The target was the CheW-like domain-containing protein from Gammaproteobacteria incertae sedis.

Target sequence: MQLLLFRIADQRYALDIKQVAEIAPLTRLSHLPQAPDYIAGVMNYRGEPVPVVDICHLATGSTCAKRMSTRTVLVNYPLTDGDIRVLGLLAEGATEILQRERDQFSDPGVVQPNAPYLGDVLNEAGEMIQLVDVDALLNDEVRAIIFTDRADVSGAS

Starting minibinder sequence: MSITEKMEKLFDFVYESDDDRKVLKAAEEAVKFFEEVAKTSPKLKELANIYLKEMRAYVRFYKKQLQ

Predicted starting complex, target first:
């Protein structure tokens, strides 16, 4: 499997590149009222509003650094009704691809109830890399806020 | 001003602007500038190529935005 590596603080994480629609540069974001603080805003993506999660803020309460290696990773996000939406993820150091086999990953051996999006781990050169499950990033309440038009446009999107 | 400082100012402009045509134009001009630096300065070639990768990503993104 091909993995997009990124960092949260000094820890290494990965997501499956099959979930990635595009790796975009940082762009200006519009504010989204009523959203949790880890929703960085809304980007204009080919004329469509796309909500953007700051994954550093989600995980640690501190925002991603605004630097050249920080990217907007656009992912395909499934809704519970089977519709697929585009979601942006701000991720630091999102510049490296790693090829690894799924069986090289192990259970982390700890319960992480406040971060259900954290999955299995890989040891890479003495450092841990943890998988991020994009589908588990958001709960029902947040999805309702940031995907506000999904109820009105079911099947038309 | 150093080449690094020039890039930082371009990045701030590109990130903060809400005028996609100005962003595209600035990124295209930056690509030409750093291409020339990479060709003419062996000392700065590696750094200029890092900056080229970034500005080319902005050119690609904003060209698609404006289509």
């Amino acid at each position: 499997m091909q993995l997009l590596l990124f960092r949260i603080a000094d820890q290494r994480y990965a997501l499956d590149i099959k979930q990635v629609a595009e790796i975009a540069p940082l762009t200006r974001l519009s504010h989204l009222p009523q959203a949790p603080d880890y929703i960085a805003g809304v980007m204009n993506y080919r004329g469509e509003p796309v909500p953007v999660v700051d994954i550093c803020h989600l995980a640690t309460g501190s925002t991603c650094a605004k630097r050249m290696s920080t990217r907007t990773v656009l992912v395909n996000y499934p809704l519970t009704d089977g519709d697929i939406r585009v979601l942006g993820l701000l991720a630091e150091g999102a510049t490296e691809i790693l090829q690894r086999e799924r069986d090289q990953f192990s259970d982390p051996g700890v319960v992480q109830p406040n971060a259900p999006y954290l999955g299995d781990v890989l040891n890479e050169a003495g450092e841990m890399i943890q998988l991020v499950d994009v589908d588990a990033l958001l709960n029902d309440e947040v999805r309702a806020i940031i995907f506000t038009d999904r109820a009105d446009v079911s099947g038309a999107s | 001003m150093s080449i690094t400082e020039k890039m930082e100012k371009l990045f701030d402009f590109v990130y903060e602007s809400d005028d996609d045509r100005k962003v595209l134009k600035a990124a295209e001009e930056a690509v030409k500038f750093f291409e020339e630096v990479a060709k003419t300065s062996p000392k700065l070639k590696e750094l200029a190529n890092i900056y080229l990768k970034e500005m080319r990503a902005y050119v690609r993104f904003y060209k698609k935005q404006l289509q």

All structures and all shifts in binding described here were computational predictions, and none was checked by experiment.

The first mutant carried A57→L in the binder's third helix, where alanine had made no lasting contact with the target. Predicted affinity was far higher, and this mutant became the template, the design on which further changes were made. L57 rested against target P25 and R71, suggesting that the larger nonpolar side chain filled a space that alanine could not reach across.

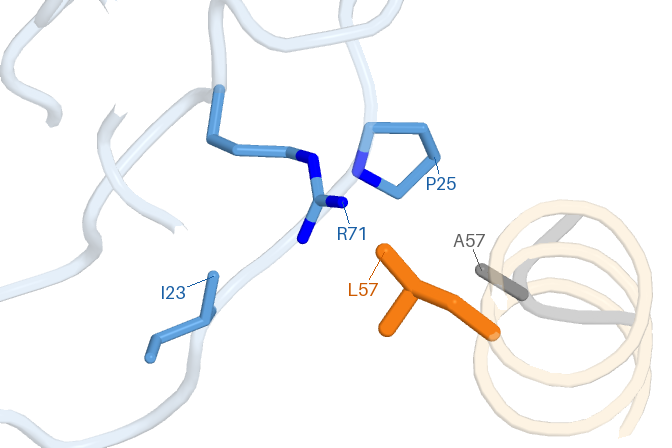
A57→L beside target I23, P25 and R71, with the old side chain in gray, the new one in orange and target residues in blue. These views use one predicted model apiece and draw its polar contacts as dashes; the discussion ignores those that don't recur across predictions.

I50→Q + E54→N + Y58→S altered the same helix. I50 had lacked a stable partner, E54 had touched target M68 and formed a salt bridge with target R71, and Y58 had lain against target P25. The mutant ranked higher, and all three changes entered the template. Binder Q50 and L47 now met target M68, N54 hydrogen-bonded to its backbone, and S58 stayed against target P25. Binder D20 gained a salt bridge with target R28, while binder M7 and F11 gave up some contacts. The new interactions probably outweighed those lost, although no single change could be credited.

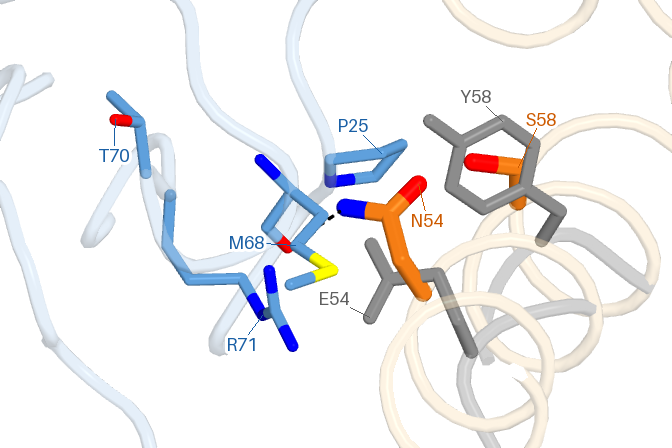
E54→N and Y58→S with target P25, M68, T70 and R71.

In Y15→T + L47→M + F61→L, the original residues had touched, respectively, target L26, target M68, and a broad target patch of E22, A24, P25, T27, Y45 and R46. This combination ranked far lower and was discarded. No reliable binding arrangement emerged. Loss of the F61 ring was a plausible cause, but could not be separated from the other changes.

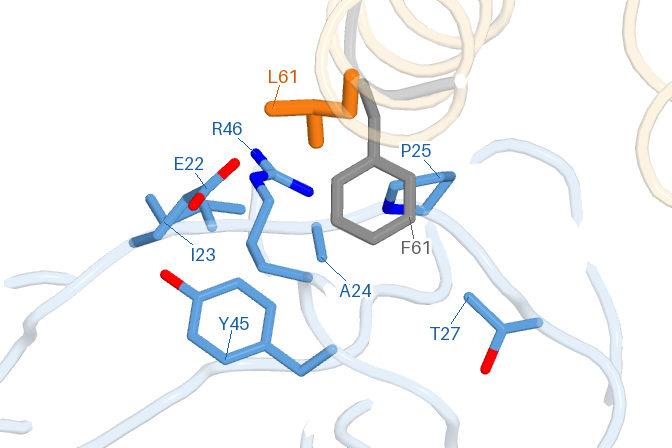
F61→L superimposed on the template's pose, with target E22, I23, A24, P25, T27, Y45 and R46.

D20→Y replaced the second-helix aspartate that had paired with target R28. Predicted affinity was much lower, so D20 stayed. Y20 hydrogen-bonded to the backbone of target N44, while binder Q65 lost its hold on that residue and binder F61 parted from target R46. The new bond apparently could not repay the loss of the salt bridge and these other contacts.

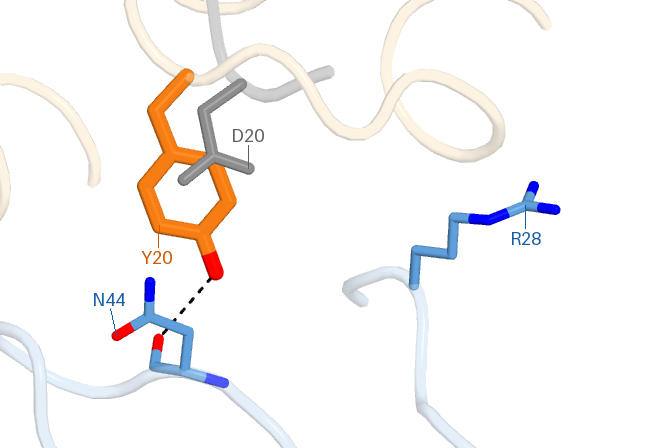
D20→Y with target R28 and N44.

D18→E lengthened an acidic residue in the loop between the binder's first two helices, where it had only grazed target R28. The ranking was essentially unchanged, and the template was kept. Glutamate grazed the same arginine, consistent with a conservative replacement at the edge of the interface.

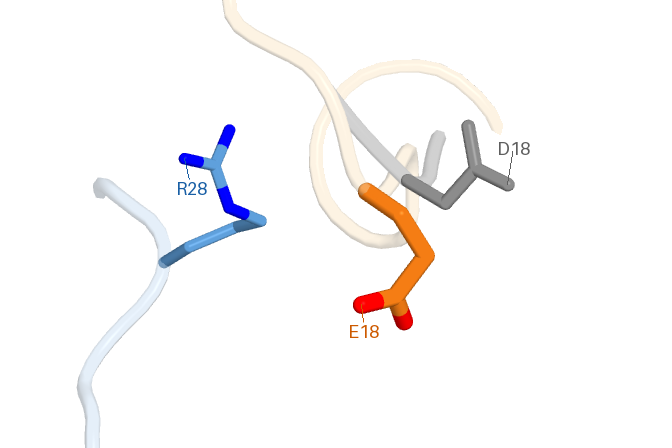
D18→E beside target R28.

F11→Q + D18→E + Q65→M joined that loop change to two others. F11 had lain against target R67 and M68, and Q65 had hydrogen-bonded to the backbone of target N44 and R46. The mutant ranked far lower than the template. Q11 bonded to the backbone of target R67, E18 leaned on target R28, and M65 touched target N44 and Y45. Since D18→E alone had been neutral, the cost probably came from losing the aromatic packing at 11, the amide hydrogen bonds at 65, or both.

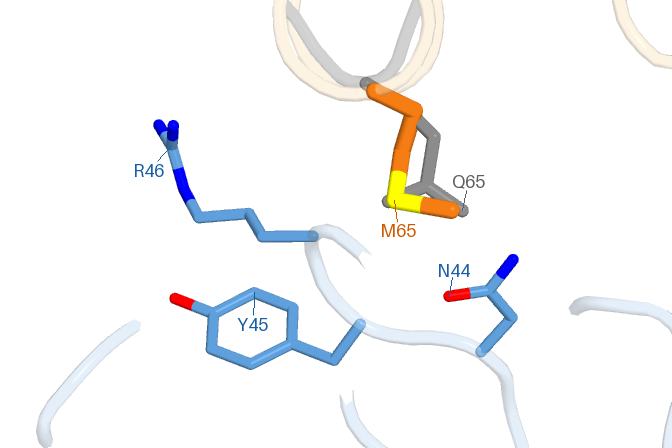
Q65→M with target N44, Y45 and R46.

Y15→M exchanged a first-helix tyrosine that had rested on target L26. Predicted affinity stayed about level, and the change was not adopted. Methionine only brushed that leucine, while the backbone of binder D18 gained a hydrogen bond to target R28. The ring at position 15 therefore seemed dispensable.

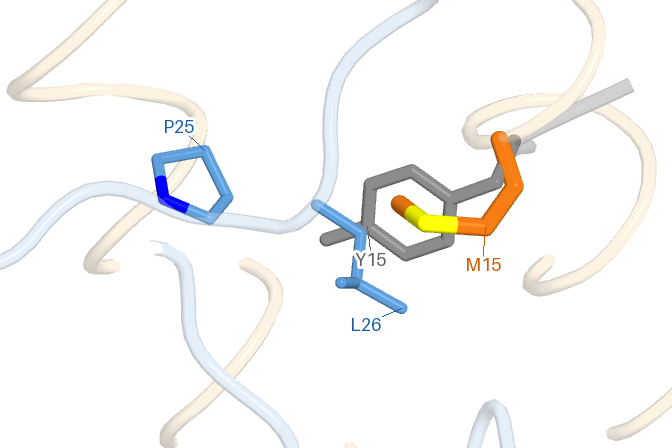
Y15→M with target P25 and L26.

F61→H placed a smaller, more polar ring where phenylalanine had covered the patch around target A24, P25 and Y45. A far lower ranking followed. Of that patch, H61 retained only P25, and the salt bridge between binder D20 and target R28 also disappeared. Although binder L57 extended its contacts to target I23 and A24, the site appeared to need a larger hydrophobic face at 61.

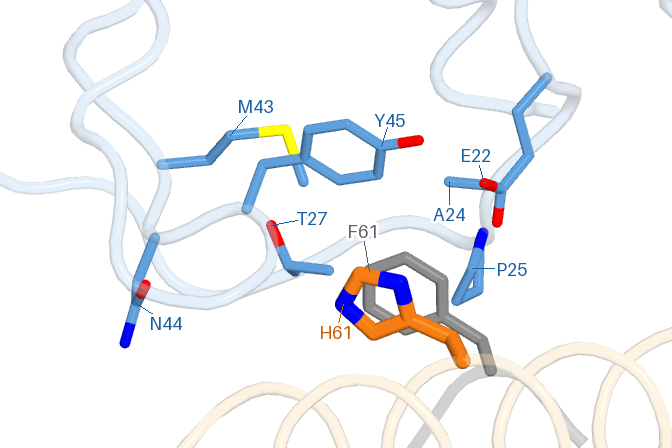
F61→H with target E22, A24, P25, T27, M43, N44 and Y45.

F11→Y + S17→R + V23→E added a hydroxyl to the ring lying on target R67 and M68, and put charges at two binder positions that had skimmed target R28. Predicted affinity was far lower, and the binder could not be placed with confidence. Repulsion between binder R17 and target R28 was conceivable, but there were no dependable contacts to test the idea.

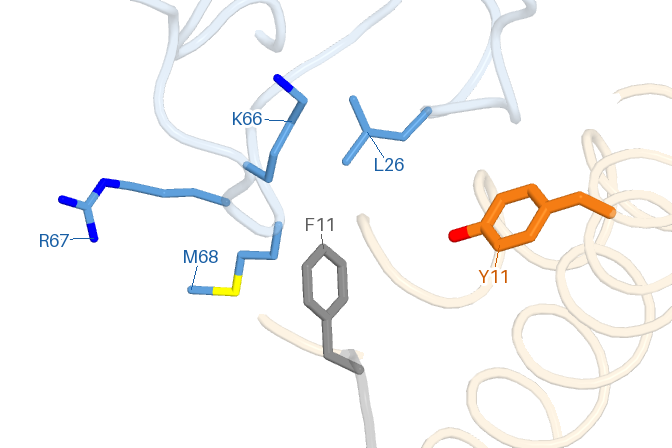
F11→Y overlaid on the template's pose, with target L26, K66, R67 and M68.

The next mutant was D19→P + L57→K + F61→D. D19 had made marginal contact with target R28, whereas L57 and F61 had both pressed against target P25. It ranked far lower, with no well-defined complex. Charged groups are costly to bury against nonpolar surface, which may have explained the result, though proline could also have distorted the loop.

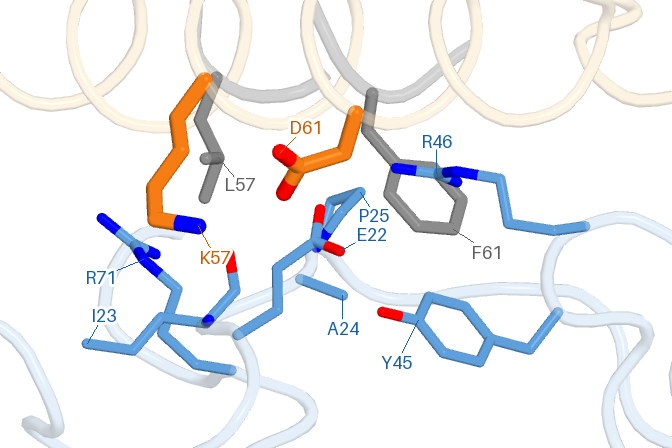
F61→D and L57→K placed on the template's pose, with target E22, I23, A24, P25, Y45, R46 and R71.

D20→K reversed the charge of the binder's partner for target R28. The result was a much lower predicted affinity. Lysine made only glancing contact with target N44, and binder Q65 lost its bond to that residue's backbone. Together with D20→Y, this pointed to a need for an acid opposite the arginine, perhaps also to keep the third helix seated.

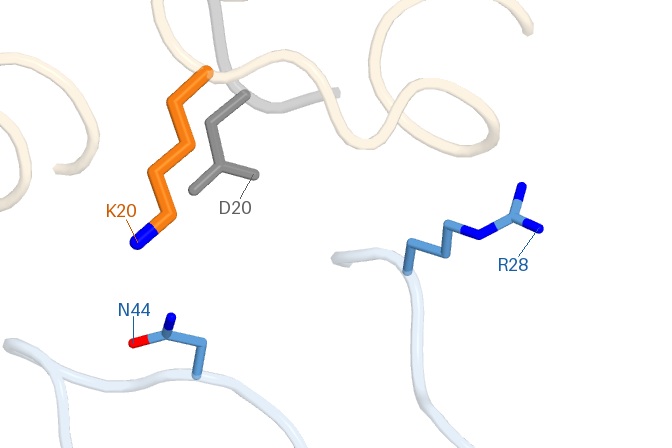
D20→K with target R28 and N44.

L57→N + Y62→K + K64→Q lay wholly in the third helix. L57 had contacted target P25 and R71, Y62 had lightly met target residues 25 to 28, and K64 had sat against the similarly charged target R46. The mutant ranked far lower and yielded no trustworthy pose. Any relief of repulsion at 64 was presumably outweighed by the loss of hydrophobic side chains at 57 or 62.

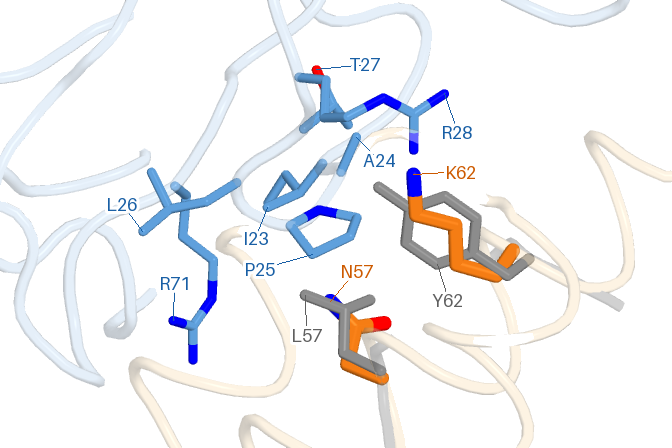
L57→N and Y62→K superimposed on the template's pose, with target I23, A24, P25, L26, T27, R28 and R71.

S17→V + D18→V + F61→M replaced two loop residues at the fringe of target R28, along with the ring covering target P25 and Y45. Predicted affinity was far lower, and the binding mode was uncertain. Flexible methionine may have been a poor substitute for a flat ring, but the valines could equally have strained the loop.

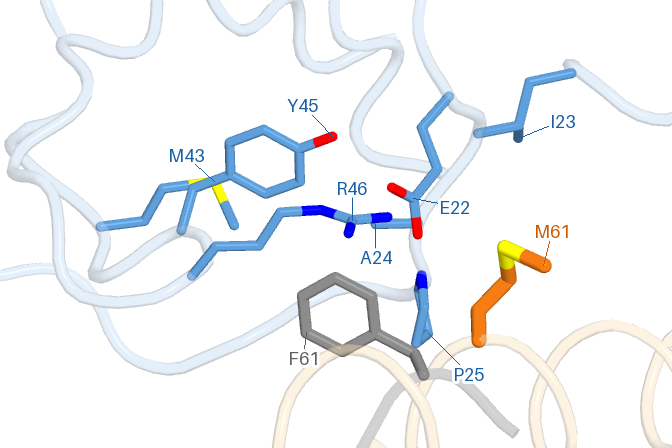
F61→M with target E22, I23, A24, P25, M43, Y45 and R46.

D19→A removed a loop carboxylate that had scarcely reached target R28. This mutant ranked far lower. A19 had no persistent target contact, and the binder lost the D20 salt bridge to target R28 as well as packing by F11 on target R67 and L47 on target M68. D19 may thus have acted indirectly, by shaping the loop or adding negative charge near the arginine.

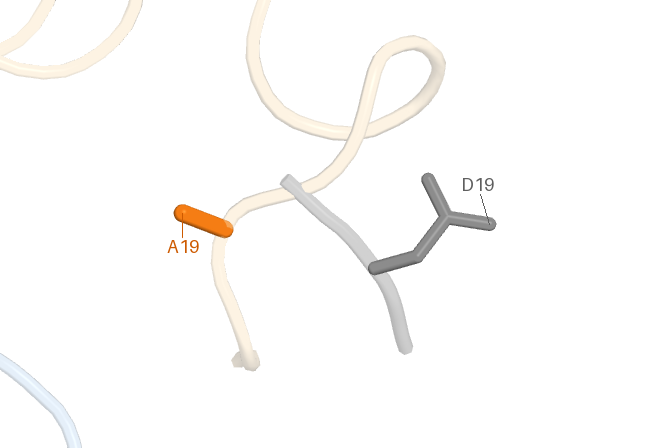
D19→A, with the template binder laid onto the mutant's pose and no target residue near enough to draw.

In Y15→E + D20→Y + Q50→E, the old residues had engaged target L26, R28 and M68, respectively. Predicted affinity was much lower than the template's. Both glutamates kept their predecessors' partners, while Y20 again traded the salt bridge for a bond to the backbone of target N44. D20→Y alone had been enough for a large drop, so the effect of the glutamates remained unknown.

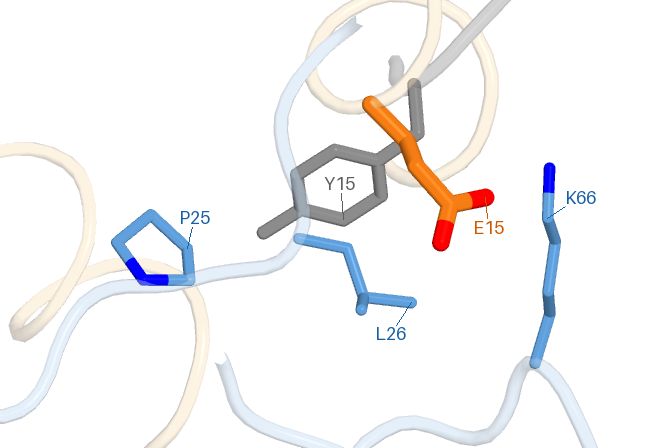
Y15→E with target P25, L26 and K66.

F61→Y added a hydroxyl to the ring on the target's P25 and Y45 patch. The mutant ranked lower, though less severely than F61→H. Tyrosine preserved the ring's contacts except that with target E22, and binder Q65 no longer lay against target N44. The ring shape apparently still suited the site, while the polar hydroxyl was harder to accommodate.

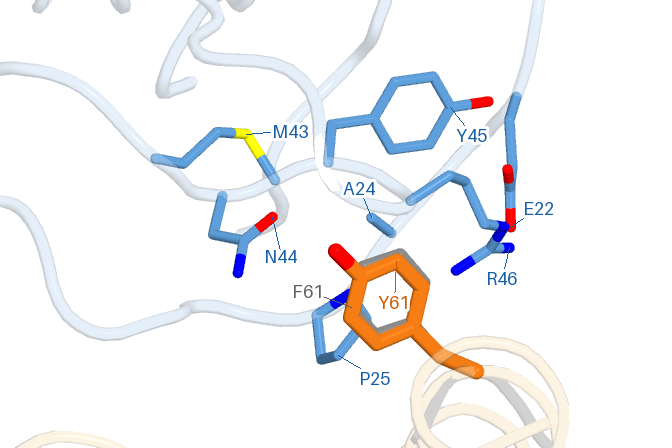
F61→Y with target E22, A24, P25, M43, N44, Y45 and R46.

D18→W put a bulky aromatic group where aspartate had brushed target R28. Its predicted affinity was far lower. Tryptophan spread across target R28, L29 and S30, but binder D20 lost its salt bridge. Given that glutamate had been tolerated here, the added bulk or the missing charge probably disturbed the pairing with the arginine.

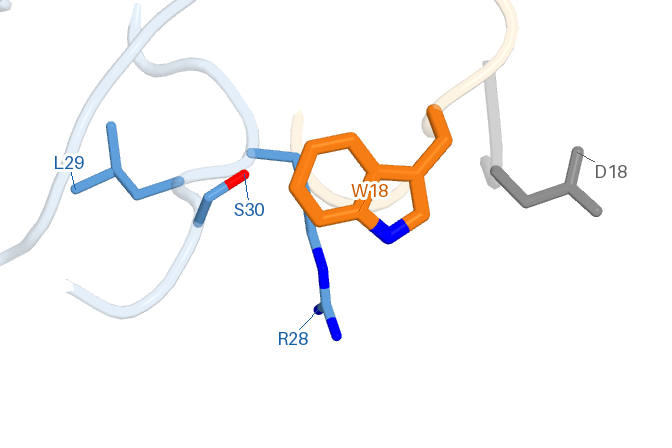
D18→W with target R28, L29 and S30.

Y15→F + D19→S + K64→Y changed residues that had touched target L26, R28 (faintly) and R46, respectively. The mutant ranked far lower. The binder adopted a different pose, with F15 on target P25, Y64 on target Q2 and I17, and S19 without a regular partner. Removal of D19 may have contributed, as it had been costly alone, but the rearrangement obscured the individual effects.

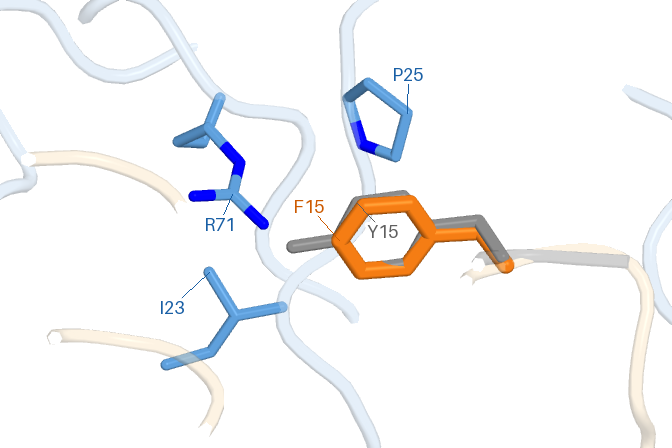
Y15→F with target I23, P25 and R71, the template binder being laid onto the mutant's pose.

S17→Q lengthened a polar loop residue that had been in slight contact with target R28. Predicted affinity was far higher, and the change was retained. Q17 itself still only grazed the arginine, but the backbone of binder D18 now hydrogen-bonded to it, and binder F11 regained target L26. A subtle adjustment of the loop was possible. However, the same backbone bond had appeared without benefit in Y15→M, so the contacts did not fully explain the gain.

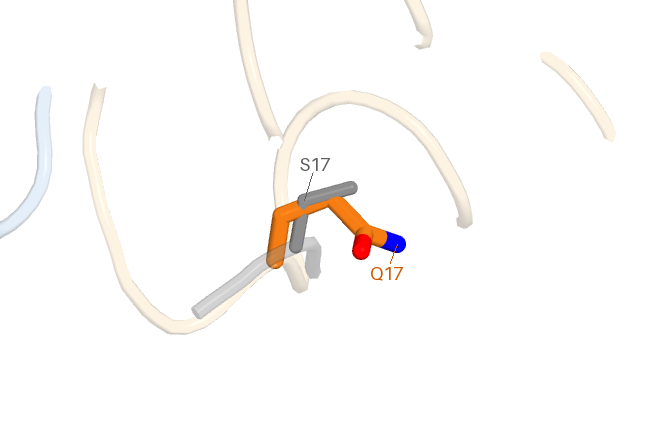
S17→Q, with no target residue near enough to draw.

The best design overall combined S17→Q + I50→Q + E54→N + A57→L + Y58→S. It ranked far higher than the starting design, and its interface was predicted with confidence.

Final sequence: MSITEKMEKLFDFVYEQDDDRKVLKAAEEAVKFFEEVAKTSPKLKELANQYLKNMRLSVRFYKKQLQ

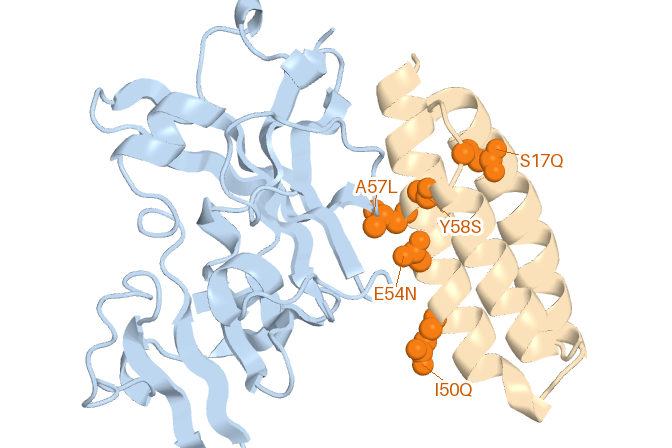
The final complex, with the target in pale blue, the binder in pale orange and side chains that differ from the start as orange spheres.

Taken together, the predictions favored a binder that covered the surface around target P25 with hydrophobic side chains from its third helix: leucine at 57 and phenylalanine at 61. Tyrosine at 61 ranked lower and histidine far lower, as did every combination that removed the ring. Around target M68, the favored design placed binder F11, L47, Q50 and Y51, with an amide at 54 bonding to the target backbone. Another amide, binder Q65, held the backbone of target N44 and R46. None of these supporting residues was changed alone, so their individual value was less certain.

Opposite target R28, the predictions favored aspartate at binder positions 19 and 20, either acid at 18, and glutamine at 17, while position 15 accepted methionine in place of tyrosine. They argued against making 57 or 61 polar, against a bulky ring at 18, and against giving up the D20 salt bridge, even in exchange for new contacts elsewhere.